A methionine on a loop of the target, the bacterial ribose 1,5-bisphosphate phosphokinase PhnN, lies against the edge strand of a 71-residue minibinder. Nearby target helices complete the site. All structures and outcomes here are a model's predictions, plausible but untested by experiment.

Target: MADGKLFYVIGPSGAGKDTLMNYARQQINGKLPVVFAHRYITRPMSAGGENHIELSQTEFLKRRELGFFALDWQSHQNFYGIGIEILSWLKMGANVVVNGSREYLPTASQRFPAMRVVLIDVSPEVLRQRLIDRGRETTSEINARIERSQLMAPVMHPNLVLLNNDQPLAETGARFIELLNS

Starting binder: MKVEIYEKGGYLYLEMKTDNAKAYMQANIKKKGSPVAYMSADTDDLEEIREFRKEFEKNMKIFKEILKRYQ

Backbone model:
Amino acid sequence: MADGKLFYVIGPSGAGKDTLMNYARQQINGKLPVVFAHRYITRPMSAGGENHIELSQTEFLKRRELGFFALDWQSHQNFYGIGIEILSWLKMGANVVVNGSREYLPTASQRFPAMRVVLIDVSPEVLRQRLIDRGRETTSEINARIERSQLMAPVMHPNLVLLNNDQPLAETGARFIELLNS
Amino acid sequence: MKVEIYEKGGYLYLEMKTDNAKAYMQANIKKKGSPVAYMSADTDDLEEIREFRKEFEKNMKIFKEILKRYQ
């Protein structure tokens, strides 16, 4: 009996990572041995967030001290954790999907050397159109975000899989589900 | 800018840091395969980010040359 695979999902702002992950979770709906890990976060839960469990900082730090996180990191003002339950899920043959962080990638890679890293990206042209459609930025701000995204694009990992999200959600979602069930 | 390349615990590391940007690279000395690497920045100053990425690319080349000596 083979252990399940850990999928560590990252992607730049505007690439649609959270939307894609939520779509895949909803479509799978327990029909495949694929489980989306809860993130434990010290920021308030927001409507539409996926698998996010809010903890006070005090409780987060206590759980960390007790060894209840398989992965944990800090980003800006918040702590993020993935619970040790994923170890049991993997041992039982379930594939586990983690909403990950680029900055924690090196530490996560050492803890889970066999994990697959899924990088969600979009072309500059698609990113521009999506930012225009949101209507939150000026042309100058959009140009700056696109260049910034390109400058930050280099990510390396021995088990990196690039998932391009230029196509409609259902098409990319089907490809993502197929990857997660592989 | 602070730049370090060092060996620890069977891994080769590159760490780069400024007030507003950081970059990281690591590789297992004994295993062939792609390094783990990323870059991030907390600034919207594109010129600062461009300069930092340029320095990161230079140091990644040095890192890879050092790594070749182990493998």
């Amino acid at each position: 009996m083979a252990d399940g695979k850990l999928f560590y999902v990252i992607g730049p702002s505007g690439a649609g990572k959270d939307t894609l992950m939520n779509y895949a979770r909803q479509q799978i709906n327990g029909k495949l041995p694929v489980v989306f890990a809860h993130r434990y976060i010290t920021r308030p839960m927001s409507a539409g967030g996926e698998n996010h469990i809010e903890l006070s900082q005090t409780e987060f730090l206590k759980r960390r001290e007790l060894g209840f996180f398989a992965l944990d990191w800090q980003s800006h003002q918040n702590f993020y954790g993935i619970g040790i339950e994923i170890l049991s899920w993997l041992k039982m043959g379930a594939n586990v999907v983690v909403n990950g962080s680029r900055e924690y990638l090196p530490t996560a890679s050492q803890r889970f050397p066999a994990m697959r890293v899924v990088l969600i990206d979009v072309s500059p042209e698609v990113l521009r159109q999506r930012l225009i459609d949101r209507g939150r930025e000026t042309t100058s701000e959009i140009n700056a975000r696109i260049e910034r995204s390109q400058l930050m694009a280099p990510v390396m990992h021995p088990n990196l899989v690039l998932l391009n999200n230029d196509q409609p959600l259902a098409e990319t979602g089907a490809r993502f589900i197929e990857l997660l069930n592989s | 800018m602070k730049v370090e390349i060092y060996e620890k615990g069977g891994y080769l590391y590159l760490e780069m840091k400024t007030d507003n940007a950081k970059a990281y690279m690591q590789a297992n000395i004994k295993k062939k395969g792609s390094p783990v690497a990323y870059m991030s920045a907390d600034t919207d100053d594109l010129e600062e980010i461009r300069e930092f990425r340029k320095e990161f690319e230079k140091n990644m080349k040095i890192f890879k040359e050092i790594l070749k000596r182990y493998q």

That methionine is Met156. Residues mentioned with numbers above 100 are the target's, and the rest are the binder's. Each round alters the template, the best design so far.

Round 1 makes p.Ile49Val in the binder's helix, where isoleucine packs against Arg148 and Leu151. Is the variant predicted to bind more tightly or more loosely?

Result: Neither, so the template stands. Valine reaches only Leu151, and Asp44 loses its salt bridge to Arg148, apparently at little cost.

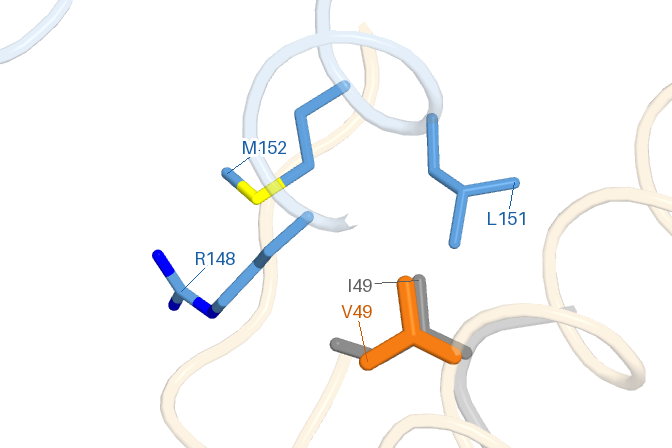
The p.Ile49Val replacement near Arg148, Leu151 and Met152, with the old side chain gray, the new one orange and target residues blue. Only one of the repeated predictions is pictured each time, with dashes for its possible hydrogen bonds; the text goes by what most predictions agree on, which may be fewer bonds.

Round 2 combines p.Met25Leu, p.Gln26Met, p.Arg50Trp and p.Arg53Thr. On strand 3, Met25 grazes Met156, while Gln26 hydrogen-bonds to Gln110 and the Pro106 backbone. In the helix, Arg50 pairs with Glu147, and Arg53 bonds to the backbone of Gln150 and Leu151. What's the predicted binding verdict?

Result: Unfavorable, much weaker, and the set is dropped. The model cannot place this binder reliably. Lost polar anchors may be responsible, but no single replacement can be blamed.

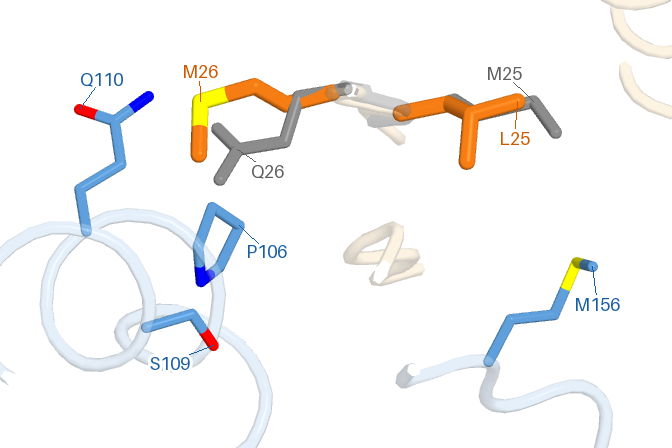
The p.Gln26Met and p.Met25Leu replacements, overlaid on the template's pose, with Pro106, Ser109, Gln110 and Met156.

Round 3 makes p.Asp44Glu at a loop residue that forms a salt bridge with Arg148. Do we lose predicted affinity?

Result: No, it holds, and the template stays. Glutamate makes the same bridge, suggesting that the loop accommodates either length.

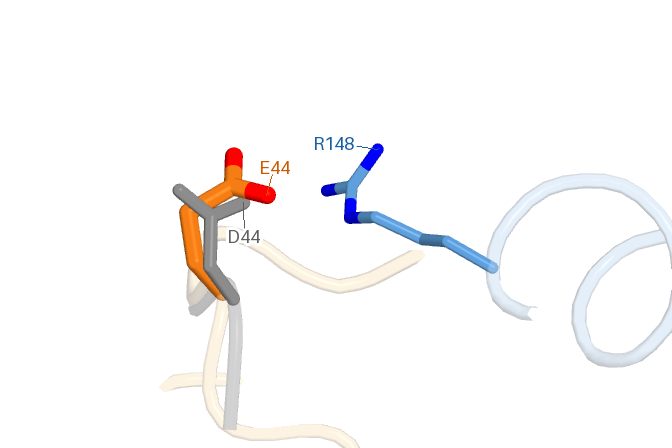
The p.Asp44Glu replacement beside Arg148.

Round 4 makes p.Tyr11Phe on strand 2, where tyrosine rests against Gln110. Would the modelled grip loosen?

Result: Yes, so tyrosine stays. Phenylalanine still touches Gln110, leaving the loss unexplained by contacts. A ring with a polar group may suit this polar neighbor better.

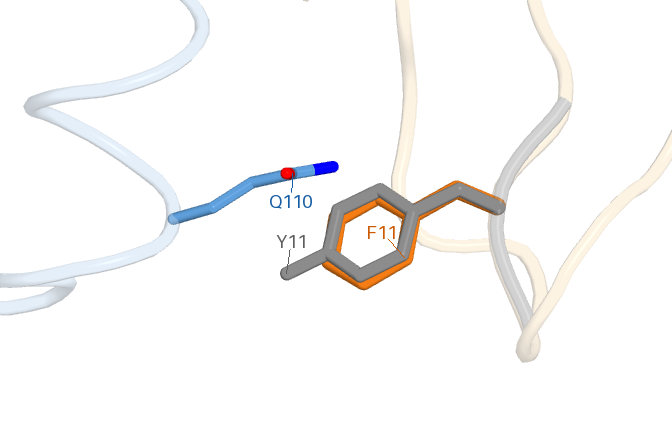
The p.Tyr11Phe replacement beside Gln110.

Round 5 makes p.Ala37Gly on the edge strand, strand 4. Alanine packs against Met156 and shares a backbone hydrogen bond with it. Is this a predicted upgrade?

Result: Yes, and it becomes the template. The backbone bond survives. Phe56 and Met60 now reach Met156 as Pro35 lets go, and Val36 meets Ser109. Removing the methyl group may let the surfaces settle differently.

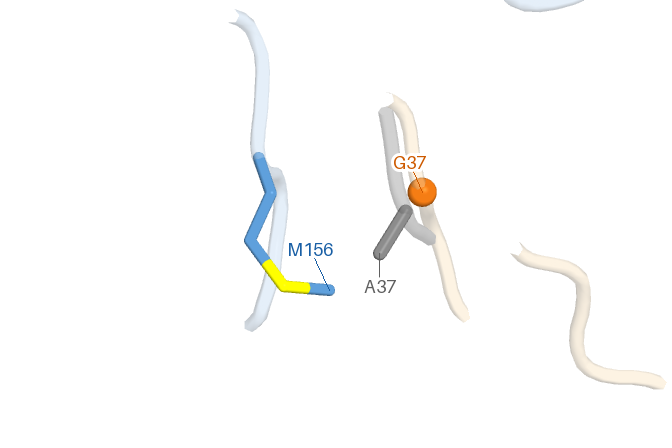
The p.Ala37Gly replacement beside Met156.

Round 6 makes p.Arg53Asp. This helix arginine bonds to the backbone of Gln150 and Leu151 and lies against Leu151 and Pro154. Is modelled binding tighter or looser?

Result: Far looser, so arginine stays. Aspartate only brushes Leu151. Backbone carbonyls at a helix end welcome a positive hydrogen-bond donor, and a short acid probably offers neither the reach nor the chemistry.

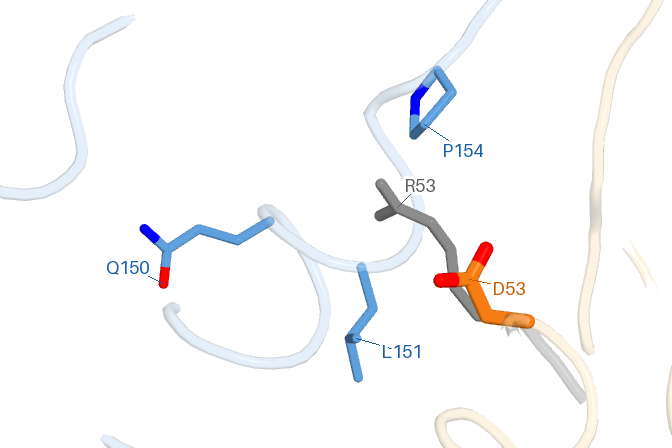
The p.Arg53Asp replacement with Gln150, Leu151 and Pro154.

Round 7 makes p.Ser40Asp on strand 4, where serine hydrogen-bonds to Glu103. What's the computed verdict?

Result: Indifferent, and serine stays. Aspartate leaves Glu103 and rests against Met152, perhaps avoiding a like charge while trading one modest contact for another.

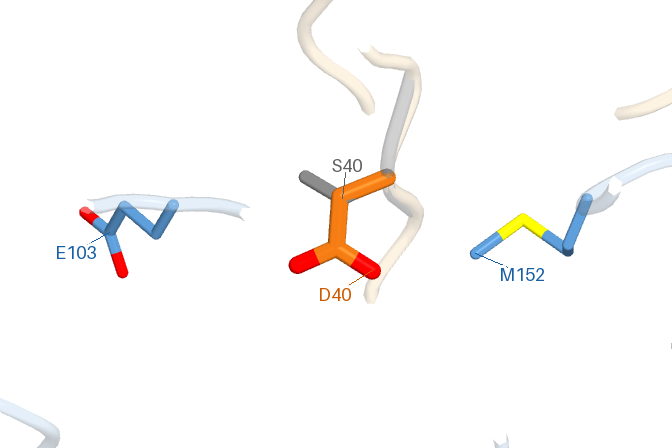
The p.Ser40Asp replacement with Glu103 and Met152.

Round 8 makes p.Tyr24His on strand 3, where tyrosine lies against Pro106. Does predicted affinity fall?

Result: No, it rises, and histidine joins the template. It still covers Pro106, while Gln26 loses its hydrogen bond to Gln110. The smaller ring may fit better, though the contacts do not explain the gain.

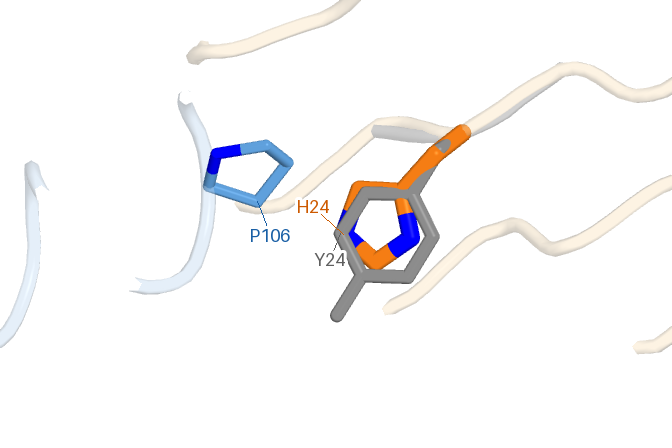
The p.Tyr24His replacement beside Pro106.

Round 9 makes p.Asn59Gln at a helix position with no lasting target contact. Would the predicted grip slacken?

Result: No, it is about the same, as is plausible when glutamine also stays clear of the target. The template stands.

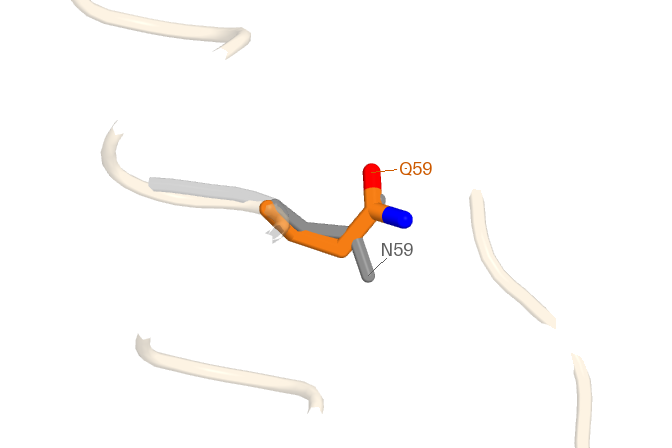
The p.Asn59Gln replacement, with no target residue near enough to draw.

Round 10 makes p.Gly37Ala, restoring the methyl group where glycine bonds to the Met156 backbone. Does the model call it an upgrade?

Result: No, more of a sidegrade, and glycine stays. Ala37 and Pro35 touch Met156 again, Met60 withdraws, and Gln26 regains its bond to Gln110. Glycine's earlier advantage seems to depend on context, since it fades with His24 present.

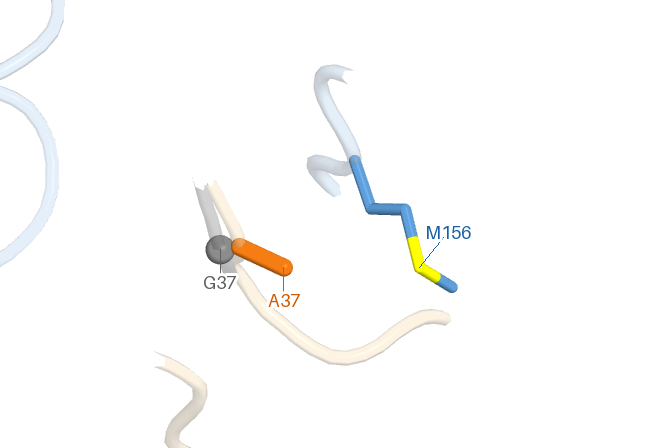
The p.Gly37Ala replacement beside Met156.

Round 11 makes p.Tyr11Trp, again at the ring touching Gln110. Is binding expected to tighten or loosen?

Result: Neither, and tyrosine remains. Tryptophan keeps the contact. Like tyrosine, and unlike phenylalanine, it carries a polar group, which may matter even though no hydrogen bond appears.

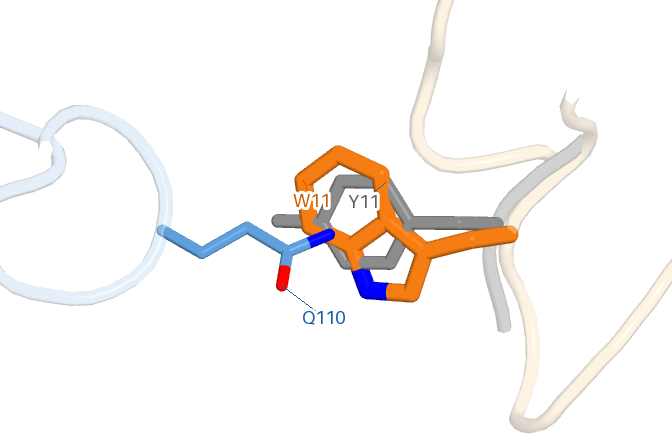
The p.Tyr11Trp replacement beside Gln110.

Round 12 makes p.Met39Gln on strand 4, where the methionine's backbone bonds to Arg102. What's the verdict on modelled binding?

Result: No real change, so methionine stays. Glutamine packs against Met152 and Ala153 and bonds to the Ala153 backbone instead. Leu46 and Arg53 swap some partners, and gains and losses probably cancel.

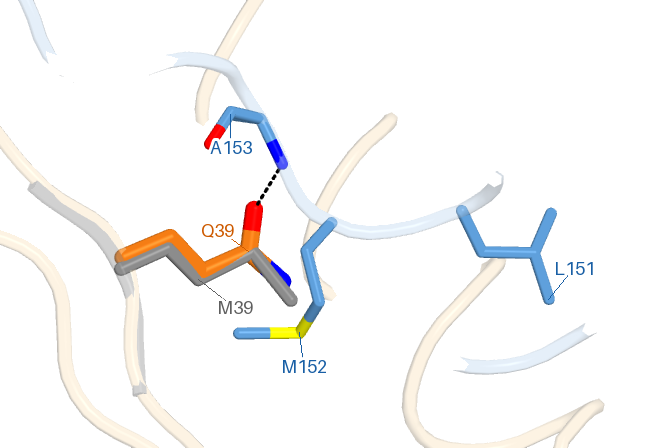
The p.Met39Gln replacement with Leu151, Met152 and Ala153.

Round 13 combines p.Met25Ile, p.Pro35Glu, p.Phe56Tyr and p.Met60Ala. Met25 on strand 3 and the helix residues Phe56 and Met60 all press on Met156, while Pro35, in a loop, skims Met156, His157 and Pro158. Do we lose computed affinity?

Result: No, we gain it, and all four enter the template. Ile25 holds Met156, Glu35 remains peripheral, and Ala60 loses contact. Tyr56 shifts to Ala153, and Met39 now packs against Met152 and Ala153. Better coverage of this nonpolar loop may help, but the credit belongs to the set.

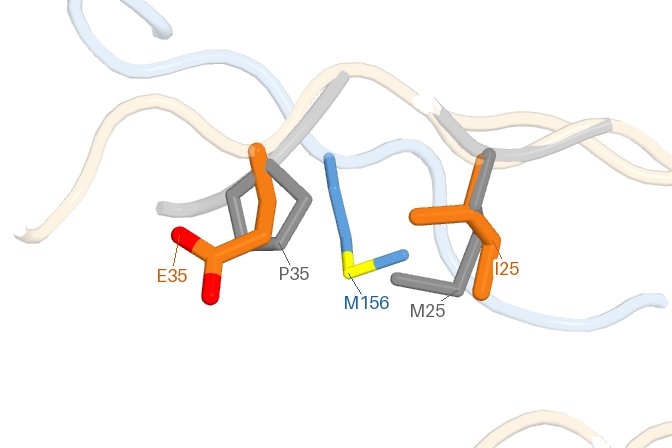
The p.Pro35Glu and p.Met25Ile replacements near Met156.

Round 14 combines p.His24Tyr, p.Gln26Ile, p.Gly37Phe and p.Asp44Asn. His24 touches Pro106, Gln26 bonds to that proline's backbone, Gly37 pairs with Met156, and Asp44 bridges to Arg148. Would the modelled grip loosen?

Result: Yes, greatly, and the template stands. Tyr24 and Asn44 hardly reach their partners, and Ile26 touches Pro106 without a hydrogen bond. Phe37 keeps the backbone bond and spreads from Ala153 to Met156, while Ile25 loses Met156. Crowding and lost polar bonds could both contribute.

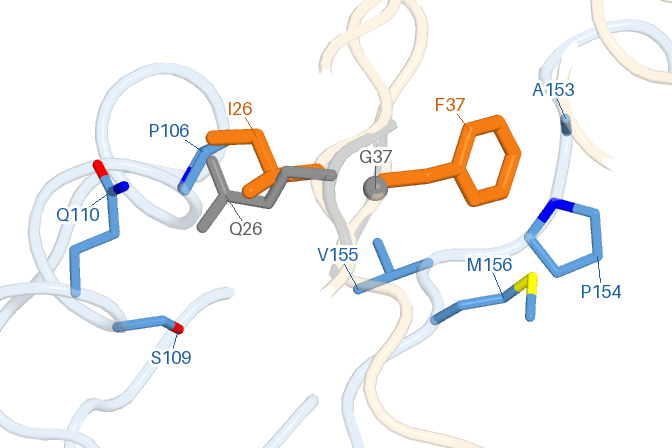
The p.Gly37Phe and p.Gln26Ile replacements with Pro106, Ser109, Gln110 and the Ala153 to Met156 stretch.

Round 15 combines p.Ile25Thr, p.Gln26Val, p.Tyr38Phe and p.Leu46Lys. Ile25 touches Met156, and Gln26 holds Pro106 and Gln110. Tyr38 on strand 4 covers Arg102, Glu103 and Pro106, while Leu46 in the helix lies against Ala144, Glu147 and Arg148. Is this an upgrade in the model?

Result: No, a steep downgrade, and it is discarded. No dependable bound arrangement emerges. Losing Gln26's bond or placing lysine beside Arg148 might hurt, but the effects cannot be separated.

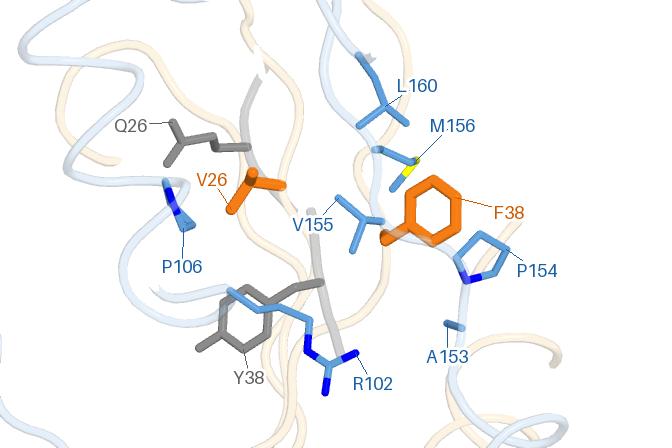
The p.Tyr38Phe and p.Gln26Val replacements, overlaid on the template's pose, with target residues including Arg102, Pro106 and Met156.

Round 16 makes p.Tyr38Trp at the ring covering Arg102, Glu103 and Pro106. Is predicted binding tighter or looser?

Result: Looser, so tyrosine stays. Tryptophan touches the same residues, but Ser40 loses Glu103 and Met39 moves from Ala153 to Pro154. The larger ring probably disturbs its neighbors, despite some new packing elsewhere.

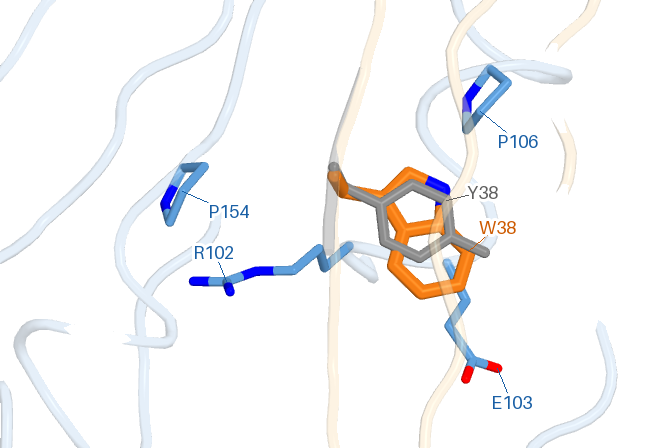
The p.Tyr38Trp replacement with Arg102, Glu103, Pro106 and Pro154.

The best design is the round 13 template, carrying p.Tyr24His, p.Met25Ile, p.Pro35Glu, p.Ala37Gly, p.Phe56Tyr and p.Met60Ala. Its interface is modelled with confidence, and it is predicted to bind far better than the starting binder.

Final binder: MKVEIYEKGGYLYLEMKTDNAKAHIQANIKKKGSEVGYMSADTDDLEEIREFRKEYEKNAKIFKEILKRYQ

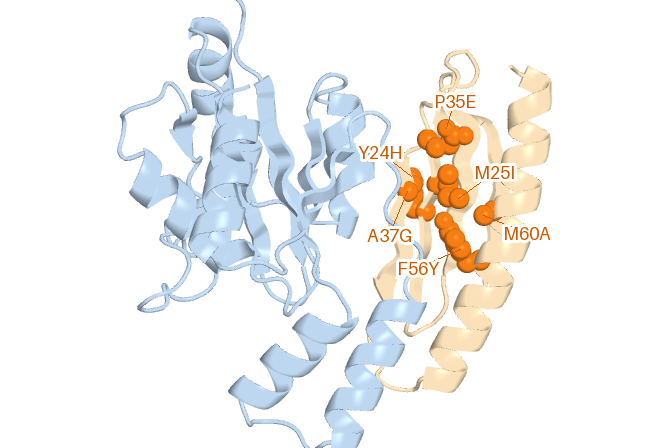
The final complex, with the target pale blue, the binder pale orange and side chains that differ from the start as orange spheres.

The predictions favor an edge strand that pairs with the Met156 backbone through a small residue at 37, with Ile25, Met39 and Tyr56 covering the target's nonpolar loop. Against the helix bearing Pro106, they favor histidine over tyrosine at 24, tyrosine over tryptophan at 38, and tyrosine or tryptophan over phenylalanine at 11. Gln26 seems worth keeping, since every set replacing it fares much worse, though it is never changed alone.

At the other target helix, the favored design sets Leu46 and Ile49 against Arg148, an acid at 44 to pair with it, and Arg50 opposite Glu147. The clearest single preference is for Arg53, whose long, positive side chain reaches the target's backbone. The predictions warn against aspartate there and, less certainly, against bulk at 37, while positions 39, 40, 44, 49 and 59 tolerate the single replacements tried.